# Changing a minibinder against a DUF6898 protein

Target, a DUF6898 domain-containing protein from Rhodovibrionaceae (possibly a single domain of it): MREGGVIIEFIPRGRFVKVSAMDVKTLTEVCIVGDAQQSEDELKRTAKQKLRYVLDRDRKPRGSGKGGIVV

Starting minibinder, 81 residues: DRVREAAVDAGISVVVYRPSSDPRKATITINRAAPGAGIRQARTRVRDELRNFNDDFILHLIERLERLSGEPGARIELELD

A model of the two together, with the target as the first chain:
Amino acid sequence: MREGGVIIEFIPRGRFVKVSAMDVKTLTEVCIVGDAQQSEDELKRTAKQKLRYVLDRDRKPRGSGKGGIVV
Amino acid sequence: DRVREAAVDAGISVVVYRPSSDPRKATITINRAAPGAGIRQARTRVRDELRNFNDDFILHLIERLERLSGEPGARIELELD
Repeated sequence: MREGGVIIEFIPRGRFVKVSAMDVKTLTEVCIVGDAQQSEDELKRTAKQKLRYVLDRDRKPRGSGKGGIVV
Repeated sequence: DRVREAAVDAGISVVVYRPSSDPRKATITINRAAPGAGIRQARTRVRDELRNFNDDFILHLIERLERLSGEPGARIELELD
């Protein structure tokens, strides 16, 4: 079975836009909130970057997982 | 290579985009010109285009499309491997 890719959602909320990225293989989902005046390409890049960071943490069994993402 | 499937197939359209020199990508753009109409056909088209994916994922995508059909300005992009 071939699976790979990301689902990206843009949900405007007034001044803000909620952008989520979900990995189609693992169904891992992350979400960011950005300024609606930011370009959508920048918002998408940020969400994908966060998703990749989380995926890399989950793929590494030990050591790296404790480093986590700082909110 | 953008396909012409951004049709008004009862208010939901799917656009598949694949860059010729970079990782494979597909973009699904939801057109809400006629919300609710043809949602059954949109489900079938999504299932056909993504039949290589897990059924649970297809169901999640369909549920999100249905929910977002009521959200002004909302859209979904799918970047395929």

The site centres on a target strand. Binder strand 4 and the residue after it form backbone hydrogen bonds with target G4, V6, I8 and F10. Binder helix 2 covers target I7, I11 and V24 and reaches the acidic E9 and E29, while a target helix presents E40, K44 and K48 to strand 4.

All structures and outcomes here are computed predictions, with nothing measured in a lab. Each step changes binder residues in the current lead, the best design so far, and is compared with it.

## Step 1: L68V/L78N

Is L68V/L78N a good idea or a bad one for binding? Binder L68 rests against target E9 and I11, and L78 grazes target V6, I7 and V24.

A bad idea: predicted binding drops. No reliable complex emerges, so there are no new contacts to read. Either a shorter side chain at 68 or a polar one at 78 could loosen hydrophobic packing.

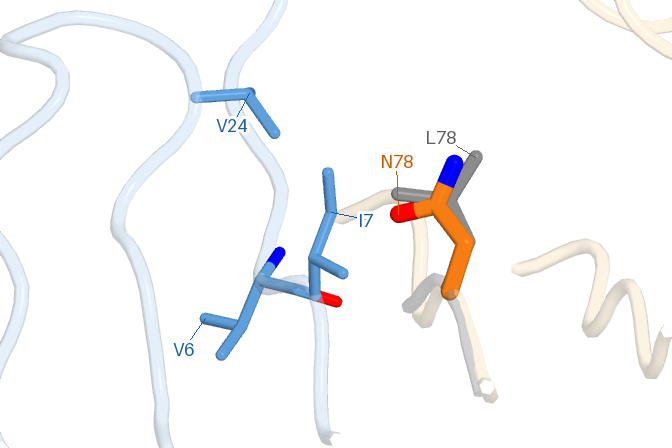
L78N with target V6, I7 and V24, showing the old side chain in gray, the new in orange and target residues in blue. Here and below, any dashes link polar atoms that lie close in one sampled model; the text goes by what most predictions agree on, which may be fewer bonds.

## Step 2: E77P

How does E77P rate as a change? On strand 4, E77 makes a backbone hydrogen bond with target I8 and a salt bridge with K44.

Harmful, by prediction, and the binder's placement becomes uncertain. Proline lacks a backbone amide hydrogen and fits strands poorly, so it probably disrupts the pairing.

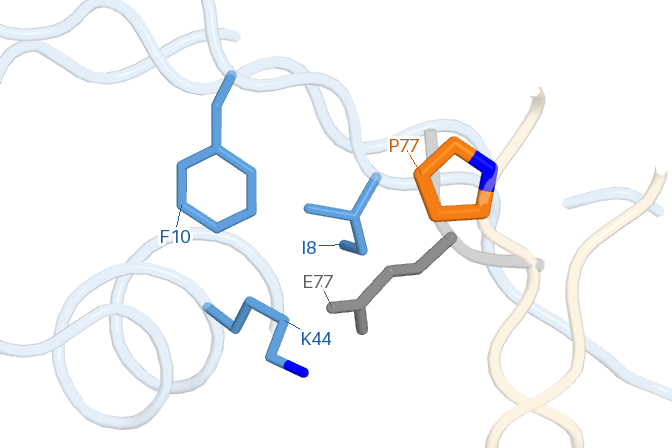
E77P with target I8, F10 and K44.

## Step 3: R64K/E71D

If we make R64K/E71D, do we lose predicted affinity? R64, on helix 2, forms salt bridges with target E9 and E29, and loop residue E71 forms one with target R13.

No, predicted affinity is about the same, and the current lead stays. The salt bridges survive, and K64 also touches target I7 and M22. Keeping the charges seems to be enough here.

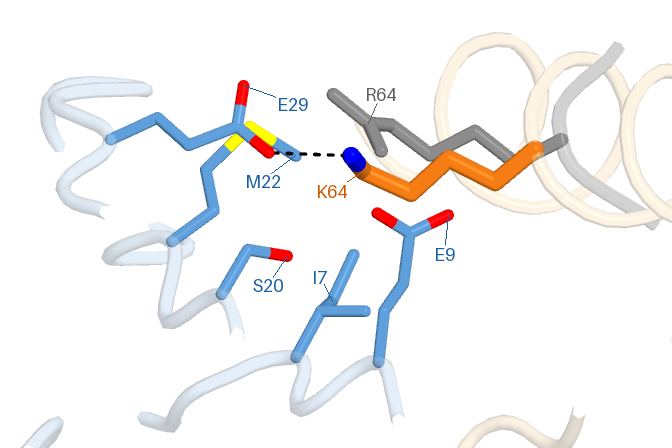
R64K with target I7, E9, S20, M22 and E29.

## Step 4: R24K/L78N

Is the binder weaker or stronger with R24K/L78N? Its loop residue R24 has no lasting target contact, and L78 only brushes target V6, I7 and V24.

Weaker, as modelled, with no dependable binding arrangement. Both pairs containing L78N lose, which suggests that this leucine supports strand 4, though the change is not tested alone.

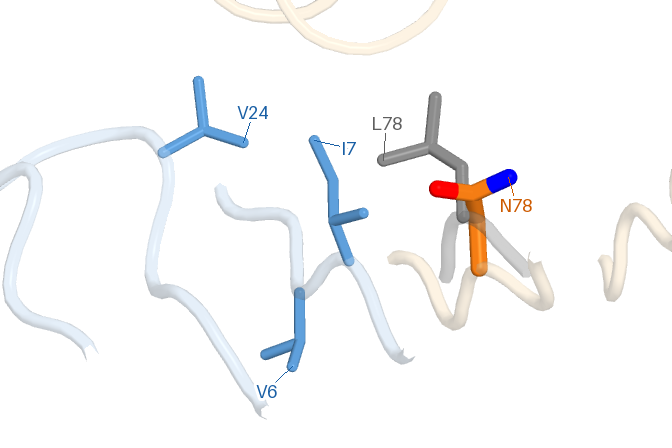
L78N beside target V6, I7 and V24.

## Step 5: R64H/L68F

Good idea or bad: R64H/L68F? On helix 2, R64 pairs with target E9 and E29, and L68 lies against target E9 and I11.

Bad: computed binding falls, and the binder cannot be placed with confidence. Histidine, short and mostly uncharged, may serve the two glutamates poorly, and phenylalanine may be too bulky.

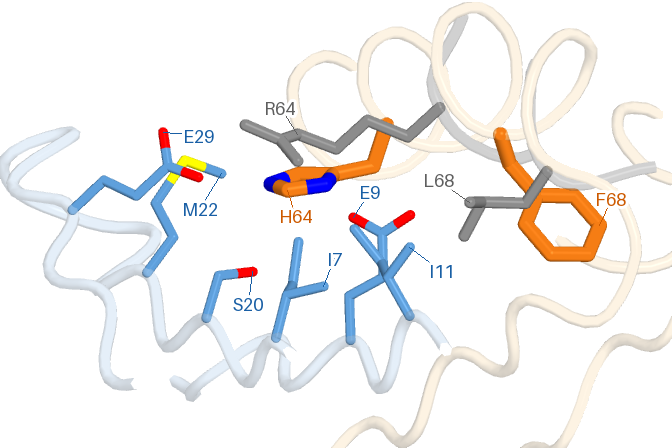
R64H/L68F with target residues including E9, I11 and E29.

## Step 6: D22E

How should we rate D22E? D22 sits in a binder loop with no consistent target contact.

Highly beneficial, the prediction says, and this becomes the current lead. E22 makes no steady contact either, and binder I76 stops touching target E9. The contacts do not explain the gain.

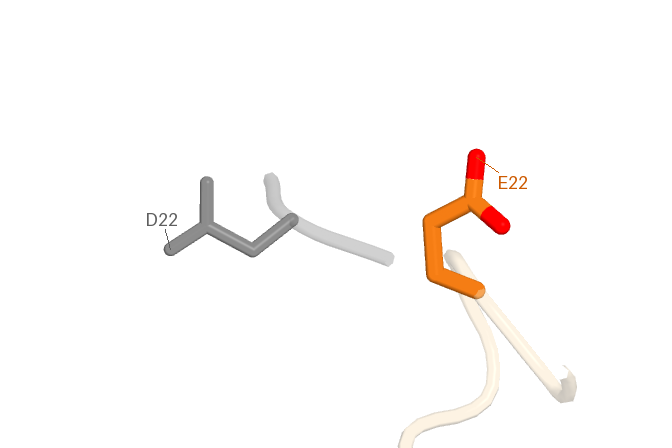
D22E, with the old binder laid onto the new pose and no target residue near enough to draw.

## Step 7: E77D/E79F

Does E77D/E79F cost predicted affinity? These strand 4 glutamates bond to the target backbone at I8 and V6 and lean on F10 and I8, respectively. Both pair with target K44, and E79 also with K48.

Yes, predicted affinity falls sharply, and no trustworthy complex remains. Phenylalanine removes a charge facing the lysines, and aspartate is a poor strand former, so either could be responsible.

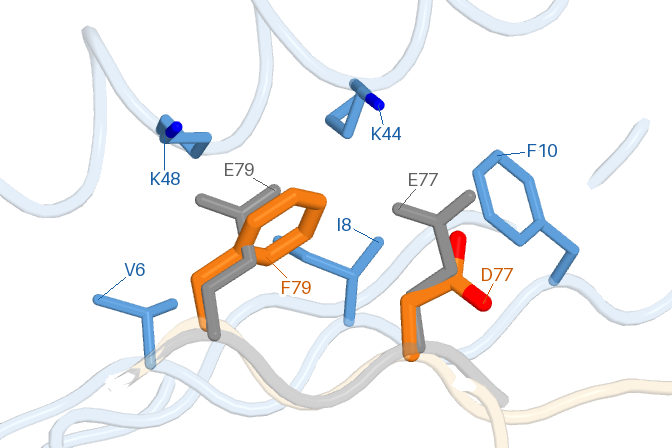
E77D/E79F with target V6, I8, F10, K44 and K48.

## Step 8: F57I/R75K

Weaker or stronger with F57I/R75K? F57, on helix 2, covers target G5, I7 and V24. R75, on strand 4, lies against target F10 and bonds to its backbone.

Much stronger, as predicted, so both changes join the current lead. I57 only skims target E3, while K75 keeps the F10 contacts and adds a salt bridge to target E40. Binder R24, L61 and E77 gain contacts with target E3, I7 and I8, respectively. The interface may settle better as a whole, but this step cannot divide the credit.

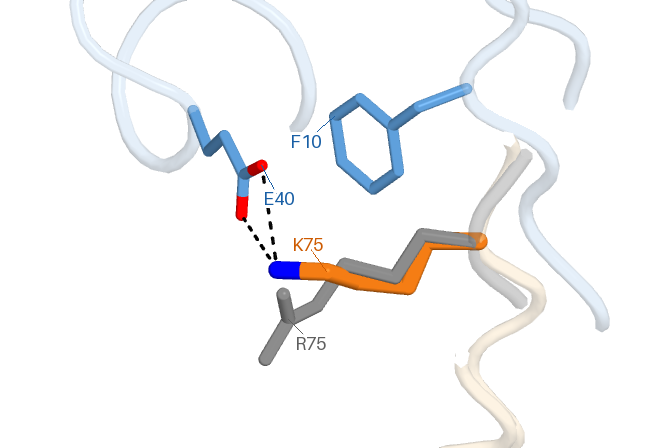
R75K with target F10 and E40.

## Step 9: D56R/E77V

Is D56R/E77V a good or a bad idea? D56, on helix 2, has no stable target contact. E77 touches target I8 and F10 and pairs with K44, but sits near the like-charged E40.

A good idea: predicted affinity rises, and both changes carry forward. R56 hydrogen-bonds to the backbone of target V24. V77 keeps the backbone bond to I8 and the packing on I8 and F10, and binder K75 now leans on target E40. Valine suits strands and avoids the repulsion, which may offset the lost salt bridge.

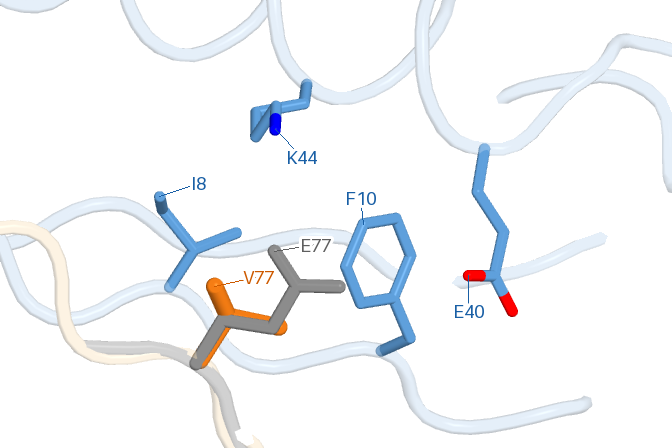
E77V with target I8, F10, E40 and K44.

## Step 10: F53V/L61F

What rating does F53V/L61F earn? Loop residue F53 has no regular target contact in the current lead, and L61, on helix 2, rests on target I7.

Very harmful, by prediction. F61 still meets I7, while V53 and binder N54 engage target R2. Binder R24 loses its bridge to target E3 and bonds to the backbone near the positive charge of R2, and V77 leaves target F10. This rearrangement may be the cost.

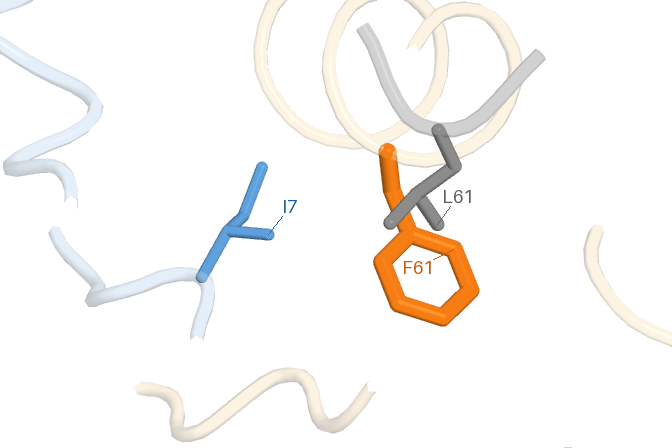
L61F with target I7.

## Step 11: H60L/L61F

If we make H60L/L61F, does predicted affinity fall? On helix 2, H60 touches target L27, and L61 touches target I7.

Yes, it is predicted to fall. L60 spreads over target I7, M22, V24 and L27, and F61 keeps I7, so the contacts offer no clear cause. L61F appears in both this loss and the previous one, hinting that a ring fits poorly there.

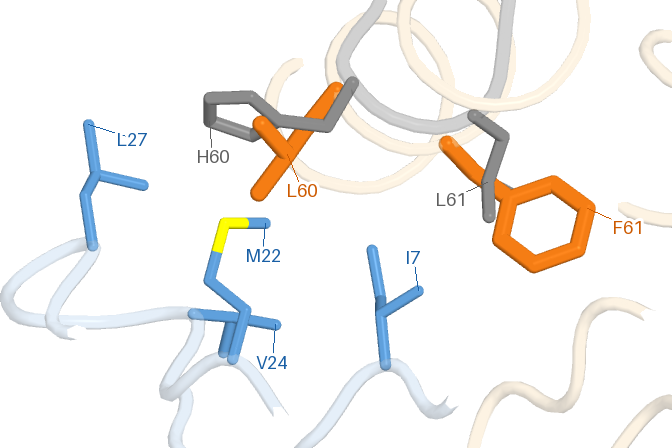
H60L/L61F with target I7, M22, V24 and L27.

## Step 12: R64T/K75R

Does R64T/K75R leave the binder weaker or stronger? R64 bridges target E9 and E29 and touches M22, while K75 holds target F10 and E40.

Far weaker, as computed. R75 keeps the lysine's contacts, but T64 scarcely reaches E9. Binder H60, L61 and L68 lose their packing on target L27, I7 and E9, suggesting that a long, positive side chain at 64 anchors helix 2.

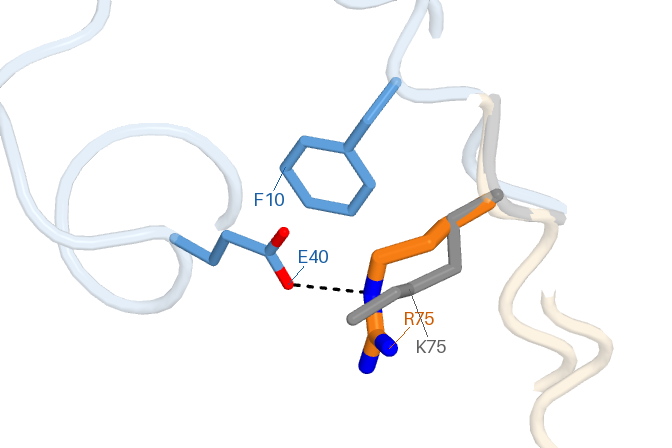
K75R with target F10 and E40.

## Step 13: V77E/L80P

Good idea or bad for binding: V77E/L80P? On strand 4, V77 sits against target I8 and F10, and L80 lightly touches target E3, G4 and G5.

Bad: modelled binding drops. E77 keeps its backbone bond and regains target K44 but gives up the packing. Binder D81 loses its backbone bond to target G4, and binder K25 approaches the like-charged K44. Lost packing and a strand end frayed by proline are both plausible causes.

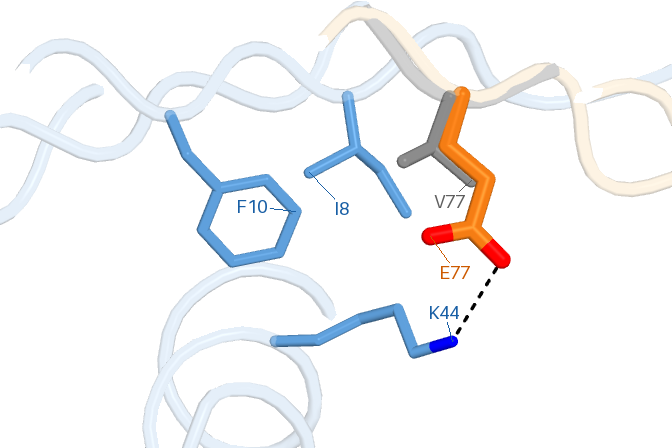
V77E with target I8, F10 and K44.

## Step 14: P23V

How does P23V rate? P23 lies in a binder loop and has no persistent target contact.

Harmful to predicted binding. V23 makes no lasting contact either, but binder R24 loses target E3, and K25 nears target K44. The rigid proline may hold its charged neighbours in a useful position.

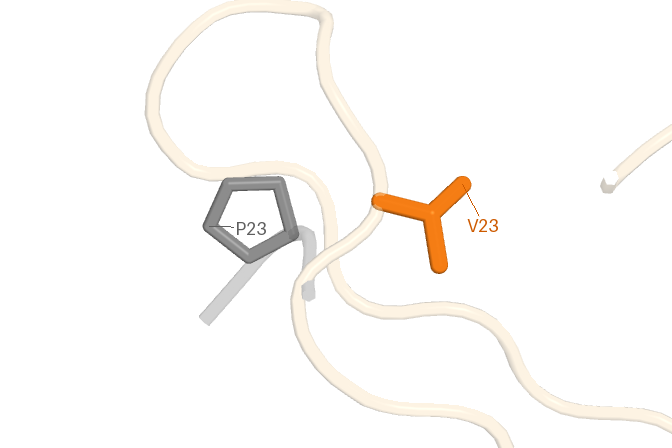
P23V, with no target residue close enough to draw.

## Step 15: L68F/K75R

Do we lose predicted affinity with L68F/K75R? L68 rests on target E9 and I11, and K75 engages target F10 and E40.

Yes, the predicted loss is large. F68 only grazes E9, while R75 keeps F10 and the salt bridge but no longer packs against E40. Binder R24 loses target E3, and V77 its packing on I8. The ring may fit poorly, though K75R, shared with step 12, could also contribute.

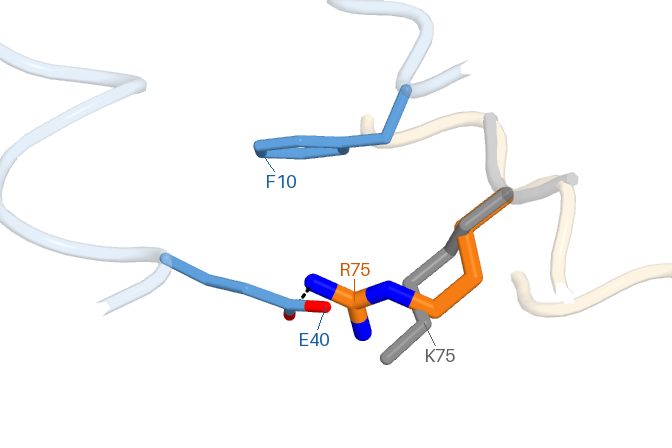
K75R beside target F10 and E40.

## Step 16: R24S/L68M

Weaker or stronger: the binder with R24S/L68M? R24 forms a salt bridge with target E3, and L68 covers target E9 and I11.

Much weaker, by prediction. S24 hydrogen-bonds to target R2 and binder I57 meets E3, but M68 finds no steady partner. Binder R64 also loses its packing on target E9, as does V77 on I8 and F10. Leucine's shape may matter at 68, since valine, phenylalanine and methionine all appear in losing pairs.

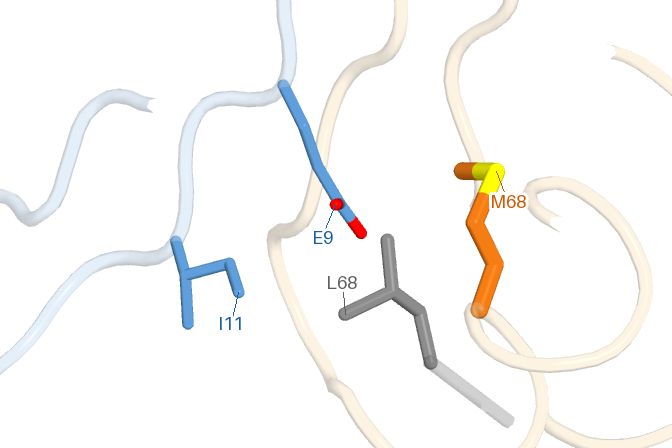
L68M with target E9 and I11.

## Step 17: N54A/H60Q

Is N54A/H60Q a good idea or a bad one? Loop residue N54 brushes target E3, and H60 lies on target L27.

Neither, really: predicted binding holds about steady, and the current lead stays. A54 has no stable contact, and Q60 touches target M22 instead, perhaps an even trade.

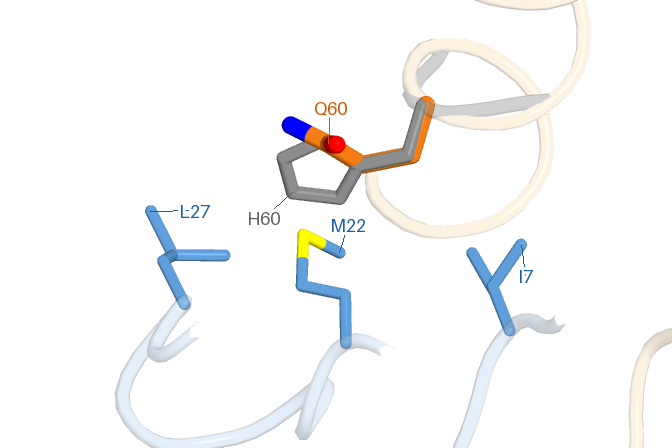
H60Q with target I7, M22 and L27.

## Step 18: N54A/L80S

How would we rate N54A/L80S? N54 skims target E3, and L80 skims target E3, G4 and G5.

Harmful, as modelled. A54 settles on E3, S80 grazes target R2, G4 and G5, and binder R56 packs against target V24. However, binder R24, L61 and V77 lose target E3, I7 and F10, and R24 and K25 approach positive target residues. Since N54A is tolerated in step 17, losing leucine at 80 is the likelier cause.

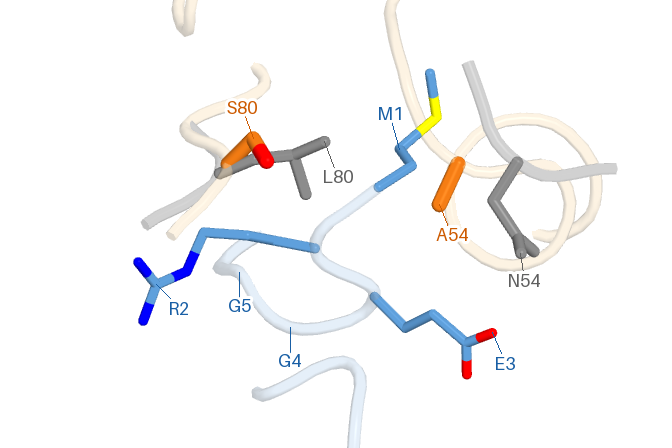
N54A/L80S with target M1, R2, E3, G4 and G5.

## Which design comes out best?

The design from step 9, carrying D22E/D56R/F57I/R75K/E77V, has a confidently modelled interface and is predicted to bind far better than the start.

Its sequence: DRVREAAVDAGISVVVYRPSSEPRKATITINRAAPGAGIRQARTRVRDELRNFNDRIILHLIERLERLSGEPGAKIVLELD

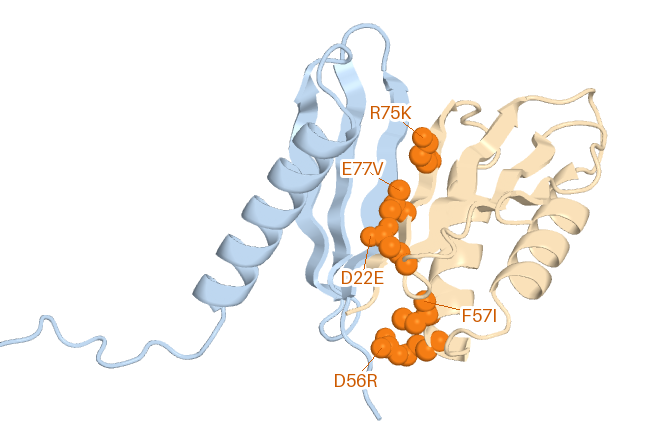
The final complex, with the target pale blue, the binder pale orange and side chains that differ from the start as orange spheres.

## What does this target want from a binder?

The predictions favor unbroken backbone pairing of binder positions 75, 77, 79 and 81 with target F10, I8, V6 and G4. Along it, they favor lysine at 75 facing target E40, valine at 77 over I8 and F10, and glutamate at 79 facing K44 and K48.

On helix 2, they favor arginine or lysine at 64 for target E9 and E29, leucines at 61 and 68 for I7 and I11, and arginine at 56 for the backbone of V24. In the binder's loops, they favor an acid at 71 for target R13, and E22 and P23 ahead of R24, which meets target E3.

They disfavor proline in strand 4, aromatic rings at 61, 68 or 79, short uncharged residues at 64, and polar replacements for L78 or L80. Most of these preferences come from paired changes, so each position's share remains an inference.